Mutating a nanobody against a Zixibacteria acyltransferase

The target was 1-acyl-sn-glycerol-3-phosphate acyltransferase from a candidate division Zixibacteria bacterium.

Target sequence: MKLFYRFSSAAARIYAKIFYGVRVYGQENLNFEGPALLASNHISLFDPPLLGGMIPFEIHFMAKAELFEKPLFGRLISALNAFPVKRGMIDRRALKISGEILARGGRVLVFPEGTRQKSGILAKPRPGAAKLAIDYNVPVLPICLMNTNRLRHMIFSRNHLKICYGELIDTGSFMPDASEKERIYGLSDKIMAEIANLQEFLKTA

Starting nanobody, numbered sequentially: DVQLQASGGGSVQAGGSLRLSCVASQNISNFWSMGWYRQVPGSQRERVALIRDDDPFYAGSVEGRFTISRDNAKNSIYLQMNNLKPEDSAVYYCRAVGTKYYWGQGTQVTVSS

Predicted starting complex, target first:
Amino acid sequence: MKLFYRFSSAAARIYAKIFYGVRVYGQENLNFEGPALLASNHISLFDPPLLGGMIPFEIHFMAKAELFEKPLFGRLISALNAFPVKRGMIDRRALKISGEILARGGRVLVFPEGTRQKSGILAKPRPGAAKLAIDYNVPVLPICLMNTNRLRHMIFSRNHLKICYGELIDTGSFMPDASEKERIYGLSDKIMAEIANLQEFLKTA
Amino acid sequence: DVQLQASGGGSVQAGGSLRLSCVASQNISNFWSMGWYRQVPGSQRERVALIRDDDPFYAGSVEGRFTISRDNAKNSIYLQMNNLKPEDSAVYYCRAVGTKYYWGQGTQVTVSS
């Protein structure tokens, strides 16, 4: 793990714990080897830095291309494994970069909903995350975040931000008799259903 | 809570047809996908047909004989089963996918030689 990433991850972790309190469930599910796609619901701009701080290994994530045009900030997020994506589009360069990271044994954070869902209500998944997992034959780690959309109400609160890591979803044997298109849609739905299961758990945790 | 009510099962001779219906208690446009599974006693449920964004998908064993369709106005999906074979005999289940997996009660289909 890069030294600058390690320090920045620790800073984000300490900040989140001090100002918001974080409850983590399913930490044992992070104990795996090899590349993976990390699939999380998306409810706040804080979601990537929170996960970067709380996850003990390097993750890579997409960020809006415009952010990289700011000189110091663009260099900062690049050093923290962000890479650019064009807004609201199938971005073939971002998919290629994601694939290269996965092929090298890296781990990529994606948000299958495609946009932030500030209400916290889970949306119908877009197929892009599932397509990446299938194309590169990597497992998917489902993640659910709760209360990161309510940071203003959560400051100095204890035990209010919640993260749950689910079990890895195998993609290699997923629906082996189905066409590629059906496998992509089926895996998309399965990923979000597992995130929804984690969300239900967190509501009562 | 979502309720799925499957119906239309019955007995038919080989080569015959049946149409299964599944009515949801809520607007089916809110589900991500819906479909049909079938189960023979002692076996796992197997996928028969799925529909997502009006795109139908079929298991190889039923392709060309079965047609899945959706009617949002009636909150229903259908499975038209043509040229039925004895191996199609099973309990057929409707499934909807959203934030949860929802299953209907099964409807028995029996195809005689």

Every structure and every verdict on binding here came from computation, with no experimental measurement behind it.

Design 1. We begin with Phe31Leu and Thr99Ala, taking the starting nanobody as the reference. Its Phe31, in CDR1, had no stable contact, while Thr99, in CDR3, grazed the target's Leu122, Ala193 and Ala196. The pair had a roughly neutral influence on predicted binding. Ala99 brushed only Ala196, and the binder's Trp32 left the target's Asp189, apparently at little cost. The reference stayed.

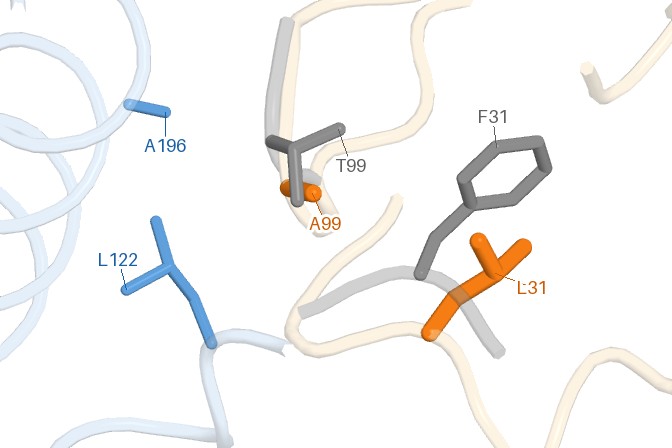
Thr99Ala and Phe31Leu with target Leu122 and Ala196, showing old side chains in gray, new ones in orange and target residues in blue. In every panel, a dashed line is a polar contact in that particular model; only those that persist from model to model count as bonds in the text.

Design 2. Next came Arg52Leu and Val97Ile. In CDR2, Arg52 formed a salt bridge with the target's Asp189, lay against Tyr185 and hydrogen-bonded to the Pro125 backbone, near the like-charged Lys124. Val97, in CDR3, also touched Asp189. Predicted affinity stood below that of the reference. The variant could not be placed reliably, perhaps because leucine lacked arginine's reach and polarity, or because isoleucine crowded Asp189.

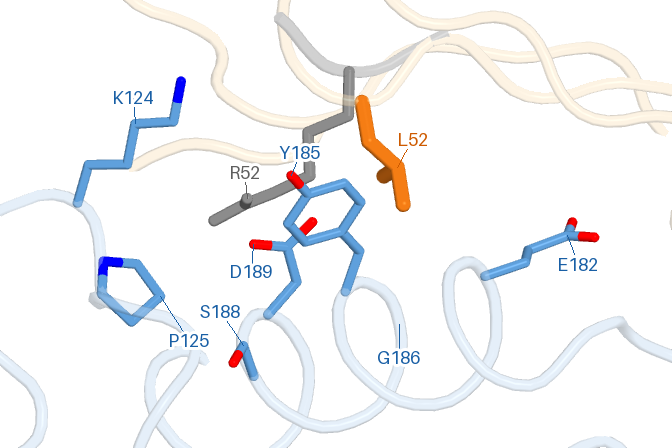
Arg52Leu, laid onto the earlier design's pose, with target residues including Lys124, Tyr185 and Asp189.

Design 3. This design combined Met34Leu, Thr99Ala and Lys100Arg. Met34, in CDR1, had no lasting contact, Thr99 made its light touches, and Lys100, in CDR3, rested on the target's Glu200. The variant showed far better predicted binding and became the reference. Ala99 now nestled against the target's Leu122, while Arg100 skimmed Ala196. The binder's Leu50 reached Glu182 and its Tyr101 gained Asp189 and the Lys190 backbone, although Trp32 lost Asp189 and Arg52 lost its Pro125 bond. The interface may have reseated, but no single mutation could be credited.

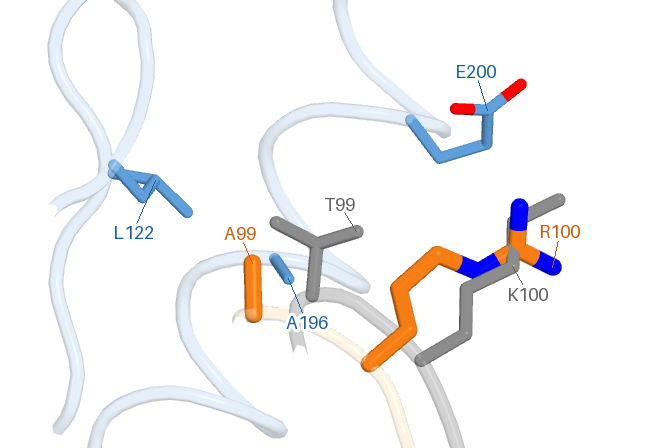
Thr99Ala and Lys100Arg with target Leu122, Ala196 and Glu200.

Design 4. Tyr101Leu changed a CDR3 residue that lay against the target's Asp189 and Ala193 and hydrogen-bonded to the Lys190 backbone. For binding, the prediction was unfavorable. Leucine held no stable contact, and the binder's Ser33 and Ala99 lost Asp189 and Leu122, respectively. Tyrosine's long ring and hydroxyl probably steadied this whole region.

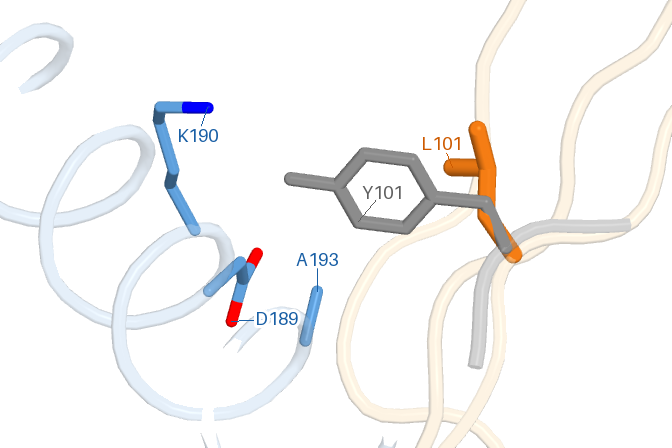
Tyr101Leu with target Asp189, Lys190 and Ala193.

Design 5. Arg52Leu, Asp53Asn and Tyr58Phe all fell in CDR2. Arg52 engaged the target's Tyr185 and Asp189, Asp53 paired with Lys124, and Tyr58 brushed Glu182. In the model, the variant looked like a far worse binder than the reference. No dependable arrangement emerged. Removing the charges behind both salt bridges was a plausible cause, though the mutations were not separated.

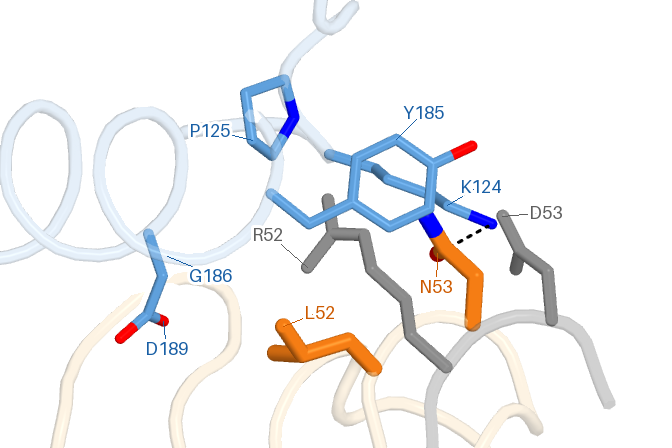
Arg52Leu and Asp53Asn with target residues including Lys124, Tyr185 and Asp189.

Design 6. Leu50Tyr and Arg52Met replaced the CDR2 residues touching the target's Glu182 and its Tyr185 and Asp189, respectively. The model suggested that they left affinity far lower than before. The binding position became uncertain. Methionine offered length without charge or a flat end, and tyrosine may have been too bulky at position 50.

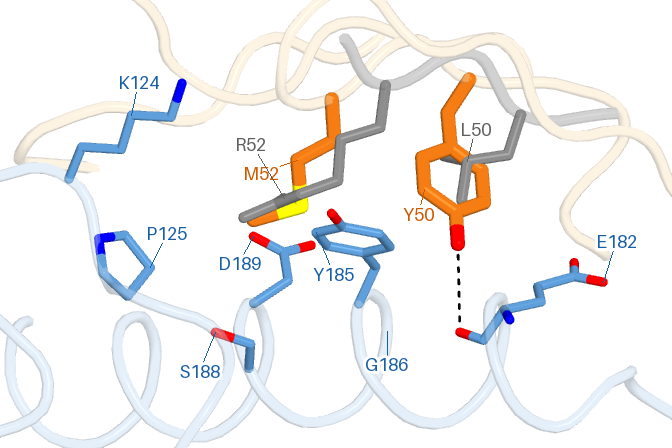
Arg52Met and Leu50Tyr with target residues including Glu182, Tyr185 and Asp189.

Design 7. Trp32Gln altered the CDR1 residue spread across the target's Ala123, Lys124, Pro125 and Met192. This mutation was predicted to strongly disfavor binding. The model found no convincing fit, most likely because a slim, polar glutamine could not cover the largely nonpolar patch beneath the indole ring.

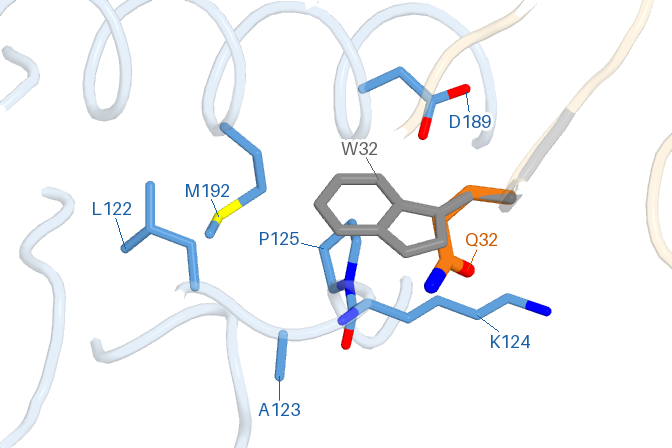
Trp32Gln, laid onto the earlier design's pose, with target residues including Ala123, Lys124, Pro125 and Met192.

Design 8. Phe31Leu returned, now with Ser33Thr in CDR1. Phe31 had no regular partner, and Ser33 hydrogen-bonded to the target's Asp189. Predicted affinity stood above that of the reference, so both mutations were carried forward. Thr33 kept the bond and Leu31 stayed off the target. Threonine's branch might have steadied the hydroxyl, but the contacts did not explain the gain.

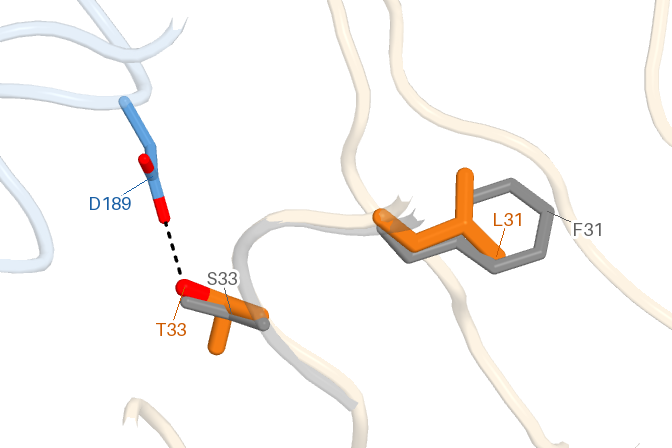
Ser33Thr and Phe31Leu with target Asp189.

Design 9. Pro56Ile changed a CDR2 residue with no stable target contact. The variant showed better predicted binding and became the reference. Ile56 stayed clear of the target too, but its neighbor Asp55 now lay against the target's Lys181 and Tyr185 and hydrogen-bonded to the latter, while the binder's Arg100 lost a bond to Asn197. Releasing proline's backbone constraint probably let the loop settle closer.

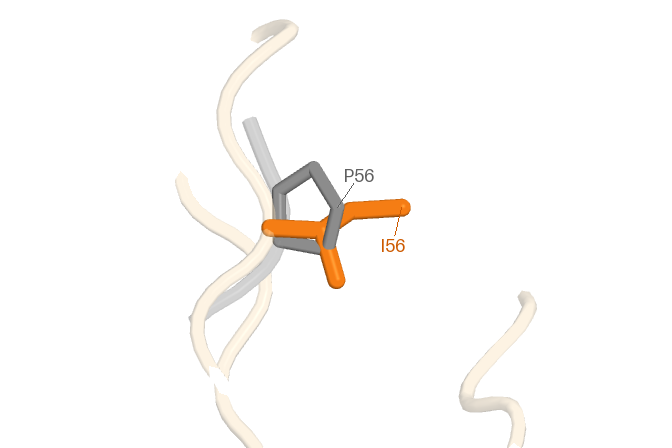
Pro56Ile, with no target residue near enough to be drawn.

Design 10. Here the mutations were Arg52Asp and Phe57Tyr. Arg52 still met the target's Tyr185 and Asp189, while Phe57, also in CDR2, covered Lys181, Glu182 and Tyr185. The computed effect on binding was highly unfavorable. No reliable complex appeared. Aspartate would have set a negative charge near the target's Asp189, a likely repulsion, though the added hydroxyl at position 57 could also have contributed.

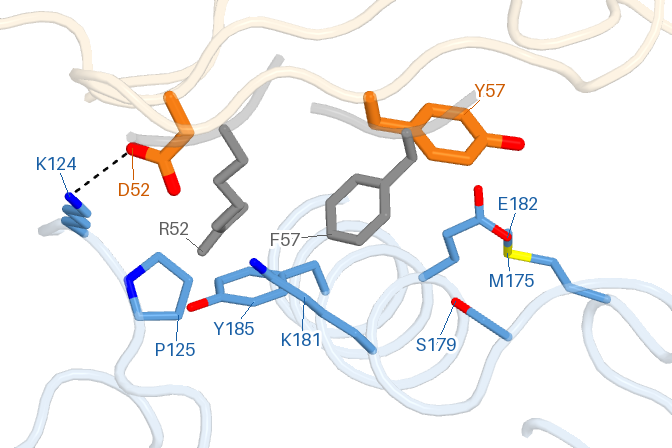
Arg52Asp and Phe57Tyr with target residues including Lys124, Lys181, Glu182 and Tyr185.

Design 11. Leu50Ile accompanied Tyr101Leu. Leu50 rested on the target's Glu182, and Tyr101 engaged Asp189, Lys190 and Ala193. The variant looked like a worse binder than the reference in the prediction. Ile50 only grazed Glu182, Leu101 held nothing, and the binder's Ala99 lost both Leu122 and a backbone hydrogen bond to Ala193. This echoed design 4, so losing the tyrosine may have been enough.

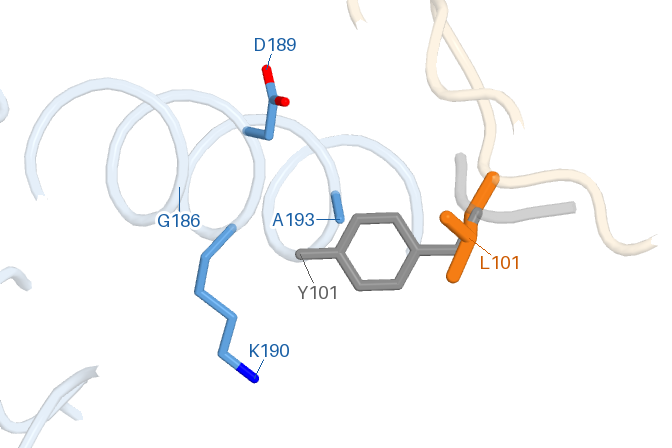
Tyr101Leu with target Gly186, Asp189, Lys190 and Ala193.

Design 12. Arg52His, Asp53Glu and Asp55Ser changed the CDR2 residues that formed salt bridges with the target's Asp189, Lys124 and Lys181, respectively. The model suggested that affinity ended far lower than before. It could not settle on a placement. Histidine is shorter and mostly neutral, glutamate shifts the charge outward, and serine removes it, so the polar network was probably disrupted in several places.

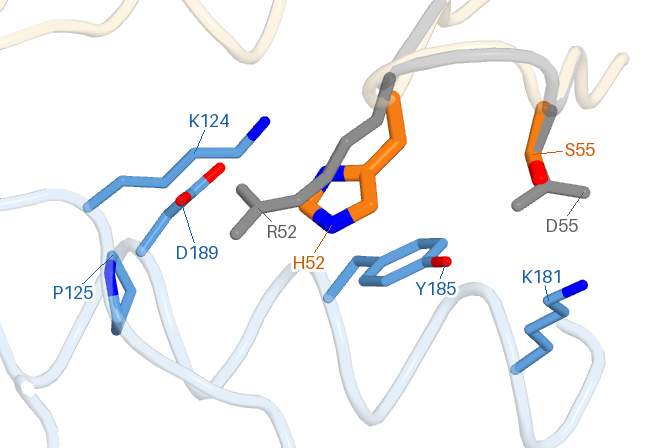
Arg52His and Asp55Ser, laid onto the earlier design's pose, with target residues including Lys181, Tyr185 and Asp189.

Design 13. Phe57Pro replaced the CDR2 ring lying over the target's Lys181, Glu182 and Tyr185. The mutation strongly disfavored binding in the model. The complex was left poorly defined. Proline offered much less surface to that helix and may also have distorted the binder's backbone.

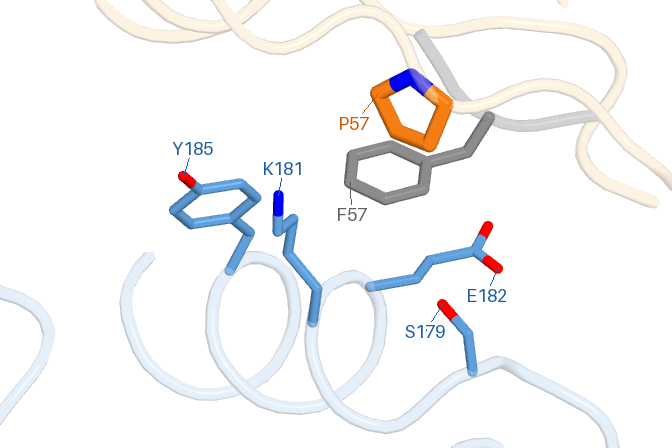
Phe57Pro with target Ser179, Lys181, Glu182 and Tyr185.

Design 14. Then came Leu50Met and Gly98Arg. Leu50 touched the target's Glu182, while Gly98, in CDR3, had no persistent contact. Predicted affinity rose above that of the reference, and this design took its place. Met50 kept Glu182 and also reached Tyr185, whereas Arg98 found no stable partner. A longer, flexible side chain may have filled the space better, though neither mutation was tested alone.

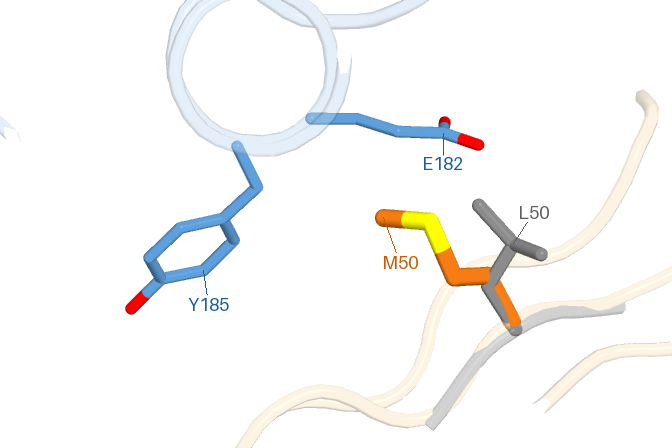
Leu50Met with target Glu182 and Tyr185.

Design 15. Thr33His and Phe57Lys replaced the hydroxyl bonded to the target's Asp189 and the ring over Lys181, Glu182 and Tyr185. The variant showed far poorer predicted binding. Its position on the target was unresolved. Histidine may have been too large for its site, and lysine gave up the aromatic surface while bringing positive charge near Lys181.

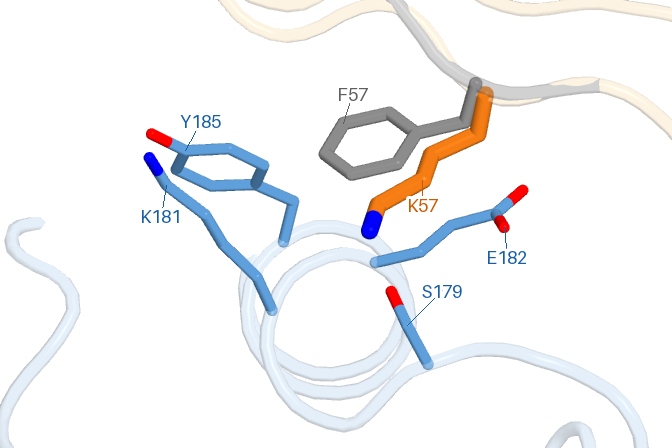
Phe57Lys, laid onto the earlier design's pose, with target Ser179, Lys181, Glu182 and Tyr185.

Design 16. Arg52Tyr was paired with Ile56Lys. Arg52 lay against the target's Lys124 and Tyr185 and bridged to Asp189, while Ile56 had no steady partner. The prediction was essentially no effect on binding, and the reference stayed. Tyr52 kept Lys124 and Tyr185 without the salt bridge, Lys56 made no contact, and the binder's Asp55 fitted less closely against Lys181. The bridge thus seemed dispensable here, perhaps because a long, flat ring preserved the packing and removed the like charge beside Lys124.

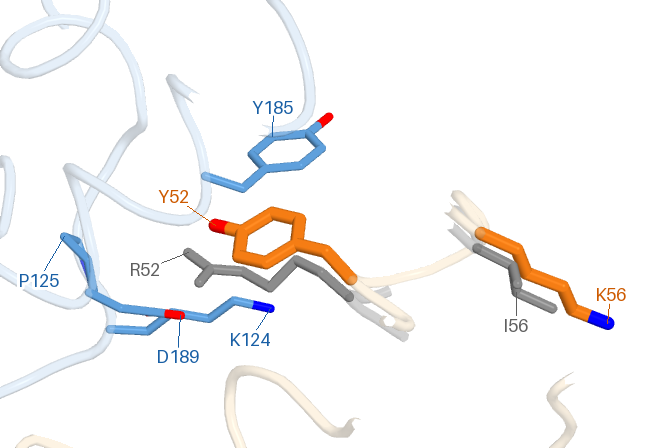
Arg52Tyr and Ile56Lys with target Lys124, Pro125, Tyr185 and Asp189.

Design 17. Arg100His changed a CDR3 residue that skimmed the target's Ala196, Asn197 and Glu200. In the model, it looked like neither a better nor a worse binder than the reference, which was retained. His100 sat more snugly against Ala196 and Glu200, but the binder's Ala99 lost its backbone bond to Ala193, and these changes may have canceled.

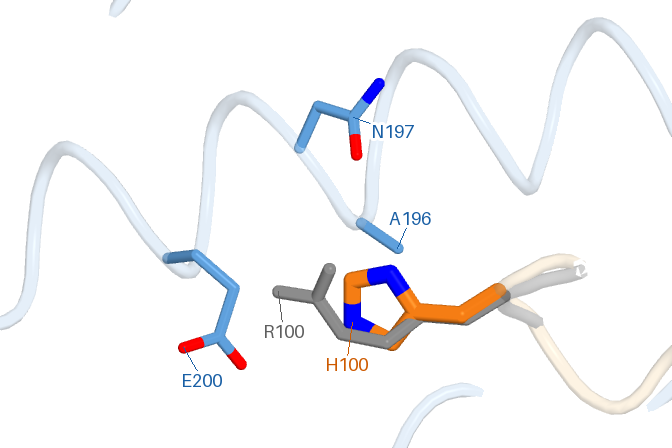
Arg100His with target Ala196, Asn197 and Glu200.

The best overall was design 14, carrying Phe31Leu, Ser33Thr, Met34Leu, Leu50Met, Pro56Ile, Gly98Arg, Thr99Ala and Lys100Arg. It was predicted to bind far better than the starting nanobody, with a confidently modelled interface.

Final sequence: DVQLQASGGGSVQAGGSLRLSCVASQNISNLWTLGWYRQVPGSQRERVAMIRDDDIFYAGSVEGRFTISRDNAKNSIYLQMNNLKPEDSAVYYCRAVRARYYWGQGTQVTVSS

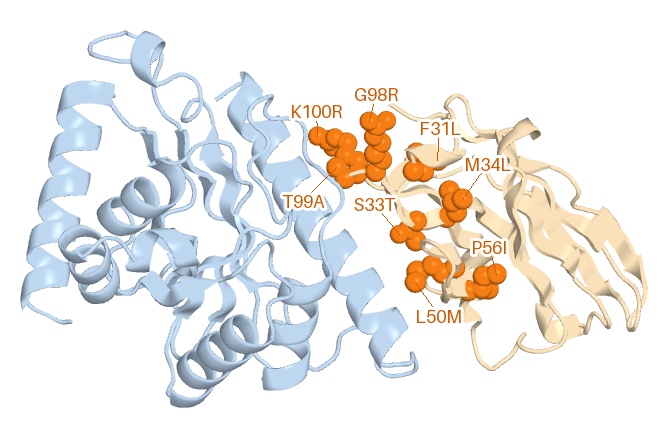
The whole final complex, with the target in pale blue, the binder in pale orange and side chains that differ from the start as orange spheres.

So what did this target want? Above all, the predictions favored the binder's aromatic residues: Trp32 over the target's Ala123 to Pro125 and Met192, Phe57 over Lys181, Glu182 and Tyr185, and Tyr101 along Asp189, Lys190 and Ala193. Replacing any of them alone lowered predicted binding.

Around those rings, the favored design matched the target's charges, with the binder's Asp53 at Lys124, Asp55 at Lys181, framework Arg47 at Glu182 and Arg52 at Asp189. Position 52 seemed to suit a long side chain with a flat end, arginine or tyrosine. Designs with leucine, methionine, histidine or aspartate there fared worse, although each carried other mutations.

The predictions also favored designs with a small hydroxyl residue at binder position 33 for Asp189, methionine at 50 for Glu182 and Tyr185, alanine at 99 beside Leu122, and isoleucine rather than proline at 56. Of these, only the last was isolated. Position 100 tolerated arginine or histidine. What the predictions argued against was giving up the aromatic anchors or rewriting several of CDR2's charged residues at once.